An aspartate sits in the middle of this site, on a helix lined with other acidic residues, and beside it lies a patch of hydrophobic side chains. The target is PqqD, the peptide chaperone of pyrroloquinoline quinone biosynthesis, from Hyphomicrobiales, and the binder is a nanobody. None of these binders has been made or tested; structures and outcomes alike are computed.

Here is the target: MRLQRERKLLSSASTPALKPHVRLQYDGVRRSWAVLSPEKVFWPDEVSLAILRLCDGRHSVAQIVKELAVQYEAPHDEITADVEAFLQEWSDRFLVTL

And here is the starting nanobody: QVQLQESGGGLVQAGGSLRLSCAASERIFRTNPMGWYRQAPGKEREFVATIASSGNTDYADSVKGRFTISRDNAKNTVYLQMNSLKPEDTAVYYCAARYYLFEDKVAYWGQGTQVTVSS

Computed backbone of the complex, before any changes:
């Protein structure tokens, strides 16, 4: 029986960062941004990209939410819920550190 | 940790009615648009209905006029009233909490409840 990995839980003070082997890269042929990882390439939608650009280890979740709420002119609580769900999923997939 | 719990599925004769329920956590219910999706055997999961926290609703064309989505804010519960059921409505029905900003993206899925409509 293998031990279940411990889930890193997100808090408003977390400072998410893309894992070292995960990066955003512009693809000139497709004219869109990709997330490059060792196992696969992801093509994030506009909102995903907006979050991931701020995953630099220097923005807290609270700061990310604040910036996105302004950018999208959207309610703070709803943006918080979106950002938290998104980042937790990406952390669970080993693409982001929290 | 269970965030969405469906109930109310079962076997019903064509032309009959059934009401599905989905209990959600207070946090999800307060901030996420809620919806119902279904998946028939061998088919892709498809949109059925959605309800925003404002109460605004939208429906797939195939169920419009027969199904009604509603919410009870005191119980953090979303309902799907299904009338005039047809055999083609047979599917596993999933409650969903949708993202607010992401178009047509689901943040959390329930485990599903079976609805079987006999002819």
């Amino acid at each position: 029986m293998r031990l279940q990995r411990e889930r890193k839980l997100l808090s408003s003070a977390s400072t998410p960062a893309l894992k070292p082997h995960v990066r955003l890269q512009y693809d000139g042929v497709r004219r869109s941004w990709a997330v490059l990882s060792p196992e696969k390439v992801f093509w994030p939608d506009e909102v995903s990209l907006a979050i991931l650009r701020l995953c630099d280890g220097r923005h807290s979740v609270a700061q990310i939410v604040k910036e996105l709420a302004v950018q999208y002119e959207a309610p703070h609580d709803e943006i918080t819920a979106d950002v938290e769900a998104f980042l937790q999923e990406w952390s669970d997939r080993f693409l982001v550190t929290l | 940790q269970v965030q969405l719990q469906e109930s109310g599925g079962g076997l019903v004769q064509a032309g009959g009615s059934l009401r599905l329920s989905c209990a959600a956590s207070e946090r999800i219910f307060r901030t996420n648009p809620m919806g119902w999706y279904r998946q028939a055997p061998g088919k892709e999961r498809e949109f059925v209905a959605t309800i925003a926290s404002s109460g605004n609703t939208d429906y797939a064309d195939s169920v419009k006029g027969r199904f009604t989505i509603s919410r009870d804010n005191a119980k953090n519960t979303v309902y799907l009233q299904m009338n005039s059921l047809k055999p083609e409505d047979t599917a596993v029905y999933y409650c969903a909490a949708r993202y607010y900003l992401f178009e047509d993206k689901v943040a959390y899925w329930g485990q599903g409840t079976q609805v079987t409509v006999s002819s």

We number each chain sequentially, without an antibody scheme, and that aspartate is the target's D82. The binder's CDR3 loop lays Y99, Y100, L101 and F102 around it, while R30 and T31 of CDR1 meet the target's D77. Every replacement is made in the binder and compared with the best design so far.

We begin with Y to P at position 99, which ranks far worse. The tyrosine rests against the target's D82, A85 and F86 and hydrogen-bonds to the backbone of F86. With proline, no reliable complex emerges, perhaps because it both removes the aromatic ring and constrains the loop.

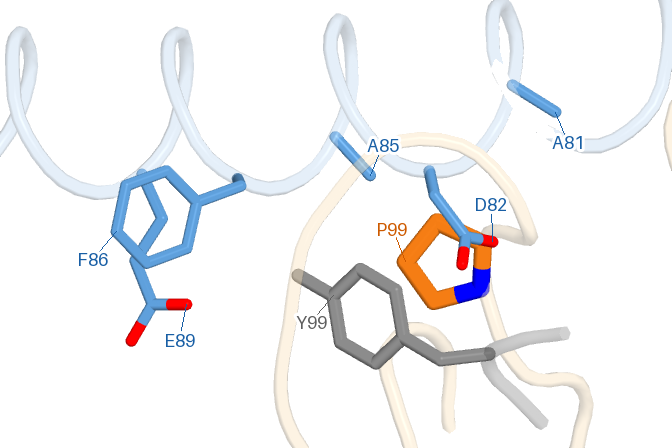
Y to P at position 99, laid onto the earlier pose near D82, A85 and F86, with the old side chain gray, the new one orange and target residues blue. Here and below, any dashes link polar atoms that lie close in one sampled model; some don't hold up in repeat predictions, and the text doesn't count them.

Y to R at position 99 is predicted to impair binding. Arginine might seem suited to an acidic surface, but its placement is uncertain, and it may cover the target's A85 less well than a flat ring does.

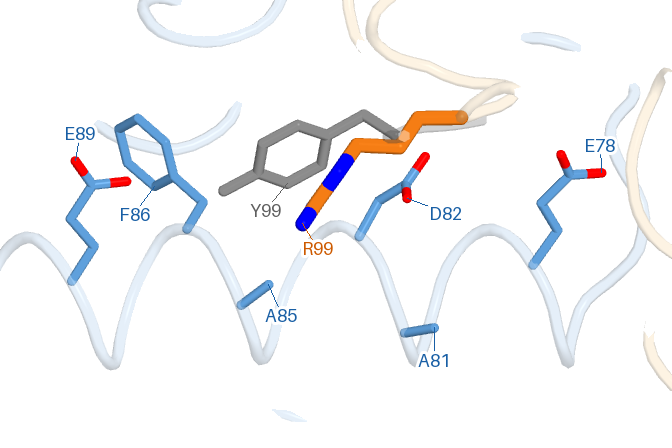
Y to R at position 99, beside the target's D82, A85 and E89.

With F to H at position 102, the design is far less likely to bind, by the model. Phenylalanine nestles among the target's D45, V47, S48, I51, D82 and F86. Histidine gives no dependable pose, and is probably too polar for the hydrophobic members of that group.

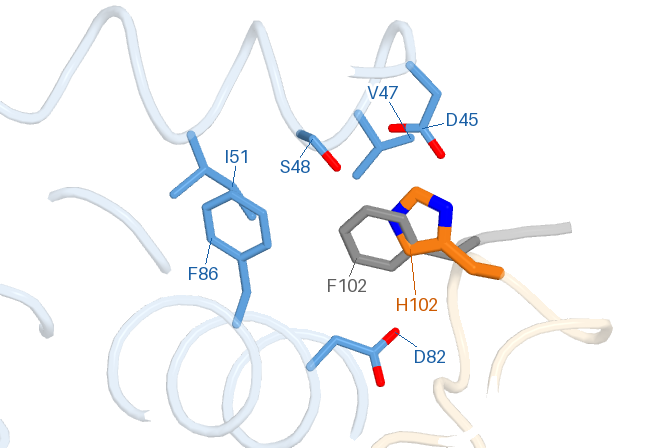
F to H at position 102, among the target's V47, I51 and F86.

Over in CDR1, T to R at position 31 ranks far better. Threonine simply touches the target's D77, whereas arginine lies along A81 and forms a salt bridge with E84. Elsewhere, the binder's R30, S53 and Y99 gain contacts with the target's D77, E78 and A81, respectively, although Y99 lets go of F86 and F102 of D45. The new charge pair and these adjustments seem to outweigh the losses, and we carry R31 forward.

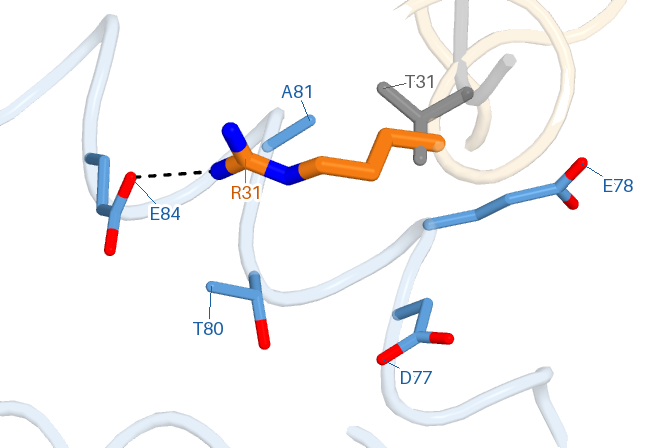
T to R at position 31, with the target's D77, A81 and E84.

Y to F at position 100 is predicted to be harmless, ranking about the same. Either ring lies against the target's A74, P75 and E78, and the backbone hydrogen bond to D82 stays. The hydroxyl looks dispensable, but with nothing gained, tyrosine remains.

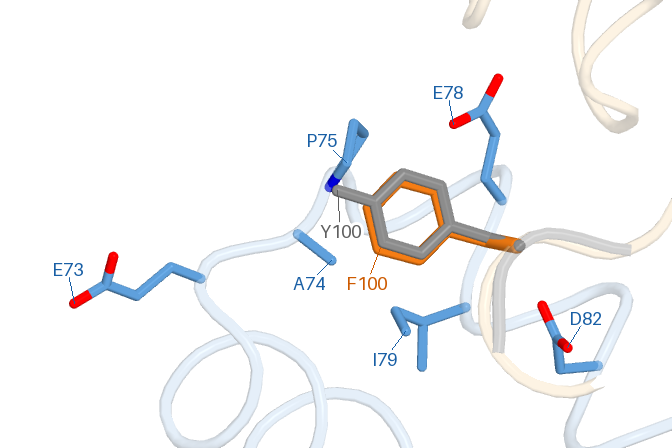
Y to F at position 100, against the target's A74, P75 and E78.

Next comes F to K at position 102, predicted to be very damaging. The ring's contacts with the target's V47, I51 and F86 give way to an unreliable pose. Presumably lysine's charge is costly to bury there, even with D82 nearby.

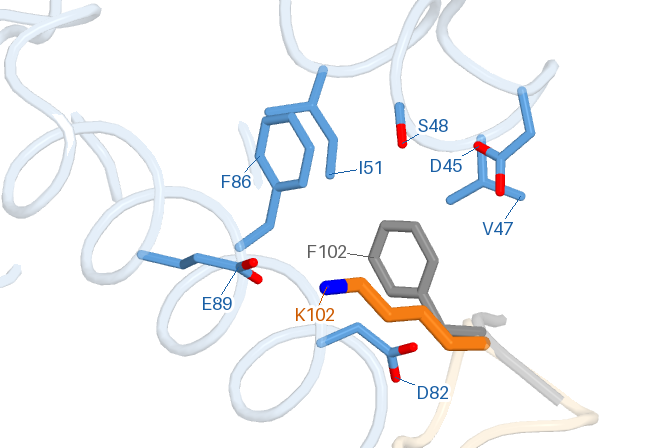
F to K at position 102, laid onto the earlier pose near the target's V47, D82 and F86.

F to A at position 102 ranks far worse. The model cannot place this binder with confidence. Alanine is nonpolar, but a methyl group is unlikely to span the space from the target's V47 to F86, so size seems to matter too.

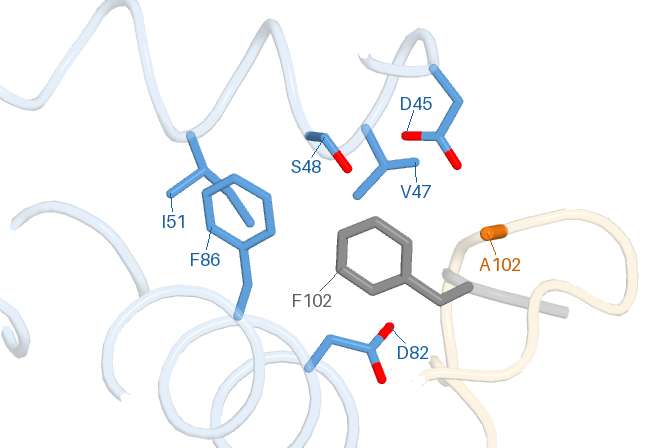
F to A at position 102, facing the target's V47, I51 and F86.

One residue back, L to F at position 101 is predicted to impair binding severely. Leucine fits among the target's V47, Y72, I79 and D82, with its backbone hydrogen-bonded to D82. Phenylalanine is also hydrophobic, yet yields no convincing complex, which suggests that a broad, rigid ring is the wrong shape.

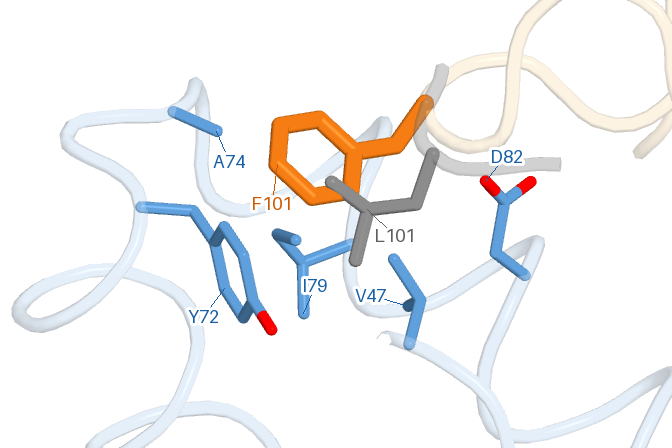
L to F at position 101, among the target's V47, Y72 and I79.

The design with F to R at position 102 ranks worse. Arginine keeps the backbone hydrogen bond to the target's D82 and still touches F86, but gives up V47, S48 and I51. Leaving that side of the patch uncovered is the likely cost.

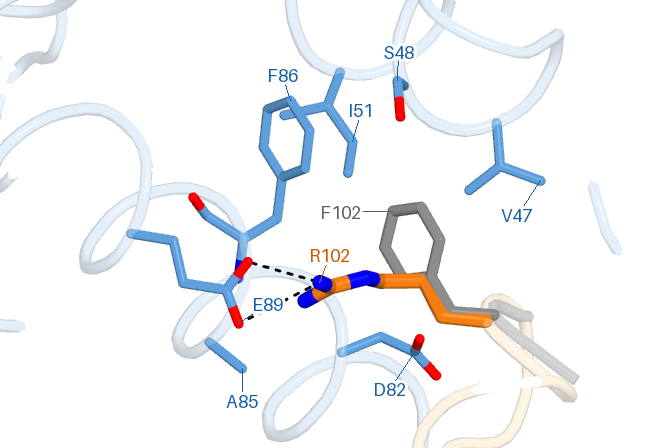
F to R at position 102, near the target's I51, D82 and F86.

In CDR1, P to G at position 33 is predicted to be very harmful. Proline leans on the target's E78, while glycine makes no lasting contact, and the binder's R30 also stops packing against D77. Swapping a rigid residue for a flexible one may loosen the whole loop.

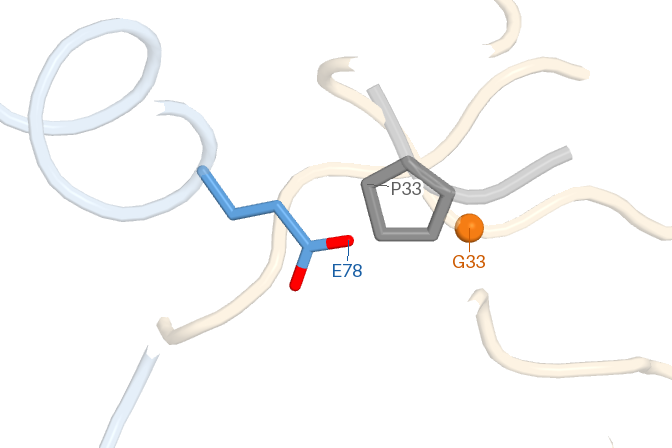
P to G at position 33, next to the target's E78.

E to K at position 103, in CDR3, is predicted to improve binding. Neither residue touches the target steadily, so contacts do not explain this. One plausible reason is longer-range electrostatics, since a negative charge becomes positive on a loop that faces an acidic site. The best design so far now carries both R31 and K103.

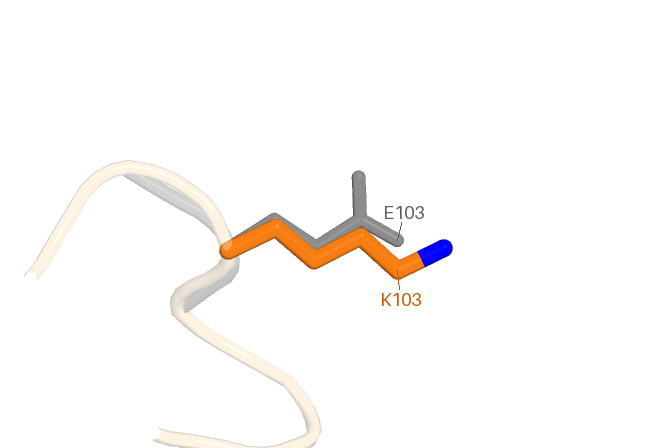
E to K at position 103, with no target residue close enough to be drawn.

L to H at position 101 makes the nanobody far less likely to bind, by the model. Leucine's fit against the target's V47, Y72 and I79 is replaced by no trustworthy arrangement. A polar ring probably matches neither the shape nor the chemistry there.

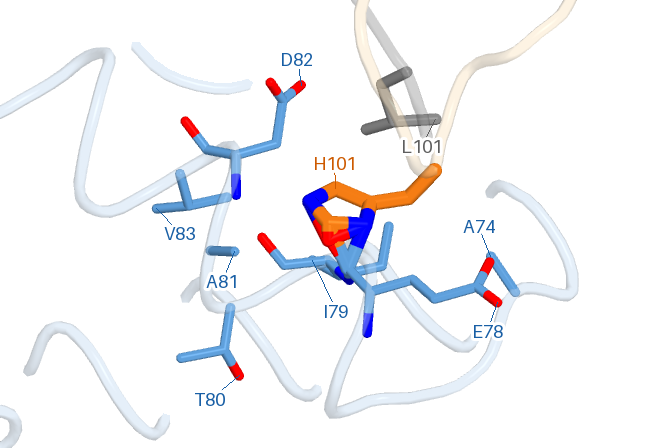
L to H at position 101, with the target's A74, I79 and D82.

Y to R at position 100 is predicted to be tolerated, with little change in rank. Arginine loses the target's P75 but keeps A74, E78 and the backbone bond to D82, and adds a salt bridge with E78. The trade appears even, and we stay with tyrosine.

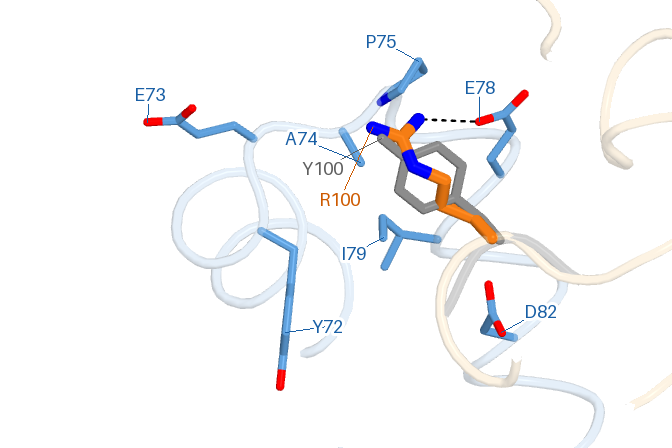
Y to R at position 100, beside the target's A74, P75 and E78.

F to Y at position 102 adds just a hydroxyl, and it ranks far worse. Tyrosine hydrogen-bonds to both the side chain and the backbone of the target's S48, but loses I51, and the binder's R31 comes off A81. The new bonds apparently cannot repay the disturbed packing.

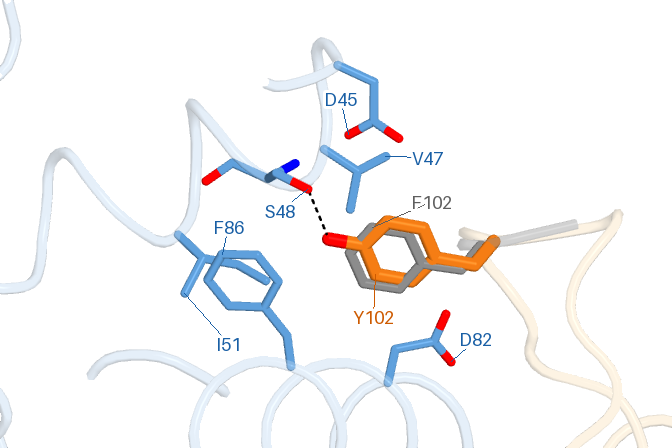
F to Y at position 102, near the target's S48, I51 and F86.

F to R at position 102 returns, now alongside K103, and is predicted to be very damaging. This time arginine forms salt bridges with the target's D82 and E89, but again leaves V47, S48 and I51, while the binder's K105 loses its own bridge to E89. Charge pairs seem a poor substitute for filling the hydrophobic patch.

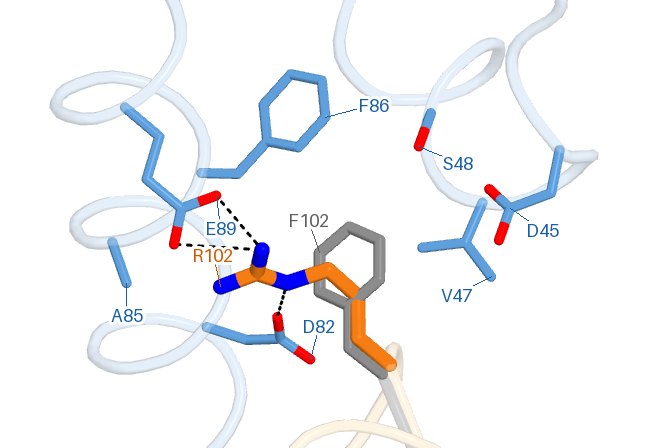
F to R at position 102, with the target's D82, F86 and E89.

With Y to N at position 100, the design ranks worse. Asparagine adds hydrogen bonds to the target's D82 and the backbone of E78, but no longer reaches A74 or P75. The binder's R30, P33 and S53 each lose a contact, while R31, Y99 and F102 each gain one. The shorter reach may be what tips the balance.

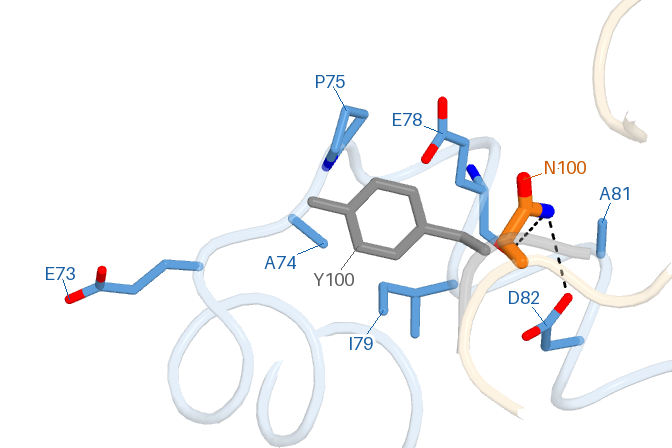
Y to N at position 100, near the target's P75, E78 and D82.

R to K at position 31 is predicted to be harmful. The charge is unchanged, but lysine only grazes the target's D77, E78 and A81, and the salt bridge to E84 is gone. Arginine's length and broad guanidinium group are probably what make that bridge possible.

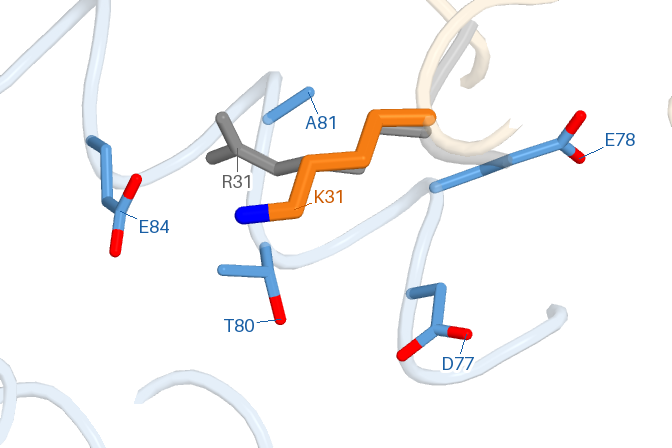
R to K at position 31, with the target's D77, A81 and E84.

Y to V at position 100 leaves the design less likely to bind, by the model. Valine touches the target's E78 and I79 and keeps the backbone bond to D82, but misses A74 and P75. The binder's R30 also loses its hold on D77, and P33 on E78. As with asparagine, a short side chain here seems to unsettle CDR1.

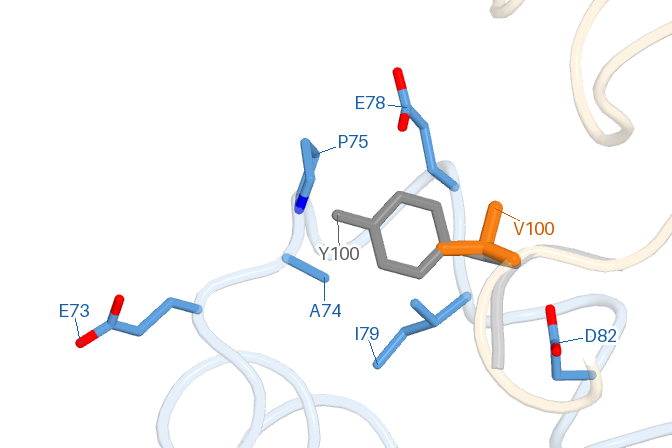
Y to V at position 100, beside the target's P75, E78 and I79.

L to W at position 101 ranks far worse. No credible pose is found, and the large indole ring probably overfills the space that leucine occupies among the target's V47, Y72 and I79.

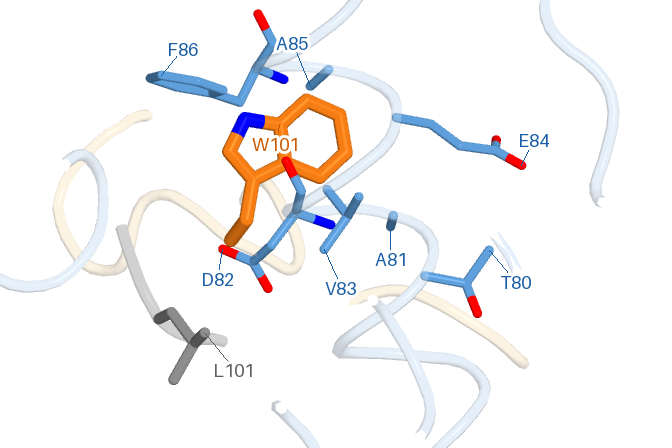
L to W at position 101, laid onto the earlier pose, with the target's A81, D82 and A85.

The best design overall, then, carries T to R at position 31 and E to K at position 103. It ranks far better than the start, and its interface is predicted with confidence.

Here is its sequence: QVQLQESGGGLVQAGGSLRLSCAASERIFRRNPMGWYRQAPGKEREFVATIASSGNTDYADSVKGRFTISRDNAKNTVYLQMNSLKPEDTAVYYCAARYYLFKDKVAYWGQGTQVTVSS

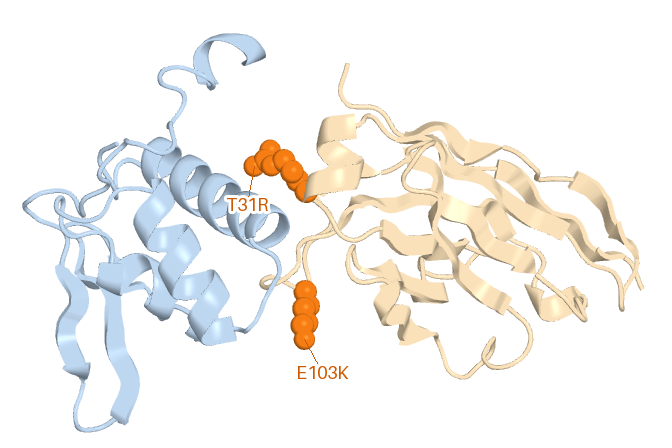
The whole final complex, with the target pale blue, the binder pale orange and the changed side chains, R31 and K103, as orange spheres.

So what does this target want? The predictions favor a CDR3 whose backbone at positions 100 to 102 hydrogen-bonds to the target's D82, with closely fitted hydrophobic side chains alongside. That means leucine at 101, against V47, Y72 and I79, and phenylalanine at 102, against V47, I51 and F86. Position 99 prefers tyrosine to proline or arginine. Position 100 is more forgiving if the side chain is large: tyrosine, phenylalanine and arginine rank alike.

Around that core, the predictions favor positive charge. The binder's R30, R31 and K105 pair with the target's D77, E84 and E89, and lysine outranks glutamate at 103 without a steady contact. The binder's P33 and S53 meet the target's E78.

The things to avoid, by the model, are rings at 101, small, polar or charged residues at 102, short side chains at 100, glycine at 33, and threonine or lysine at 31. Here, an extra hydrogen bond or salt bridge is not expected to help when it costs the hydrophobic fit at the center.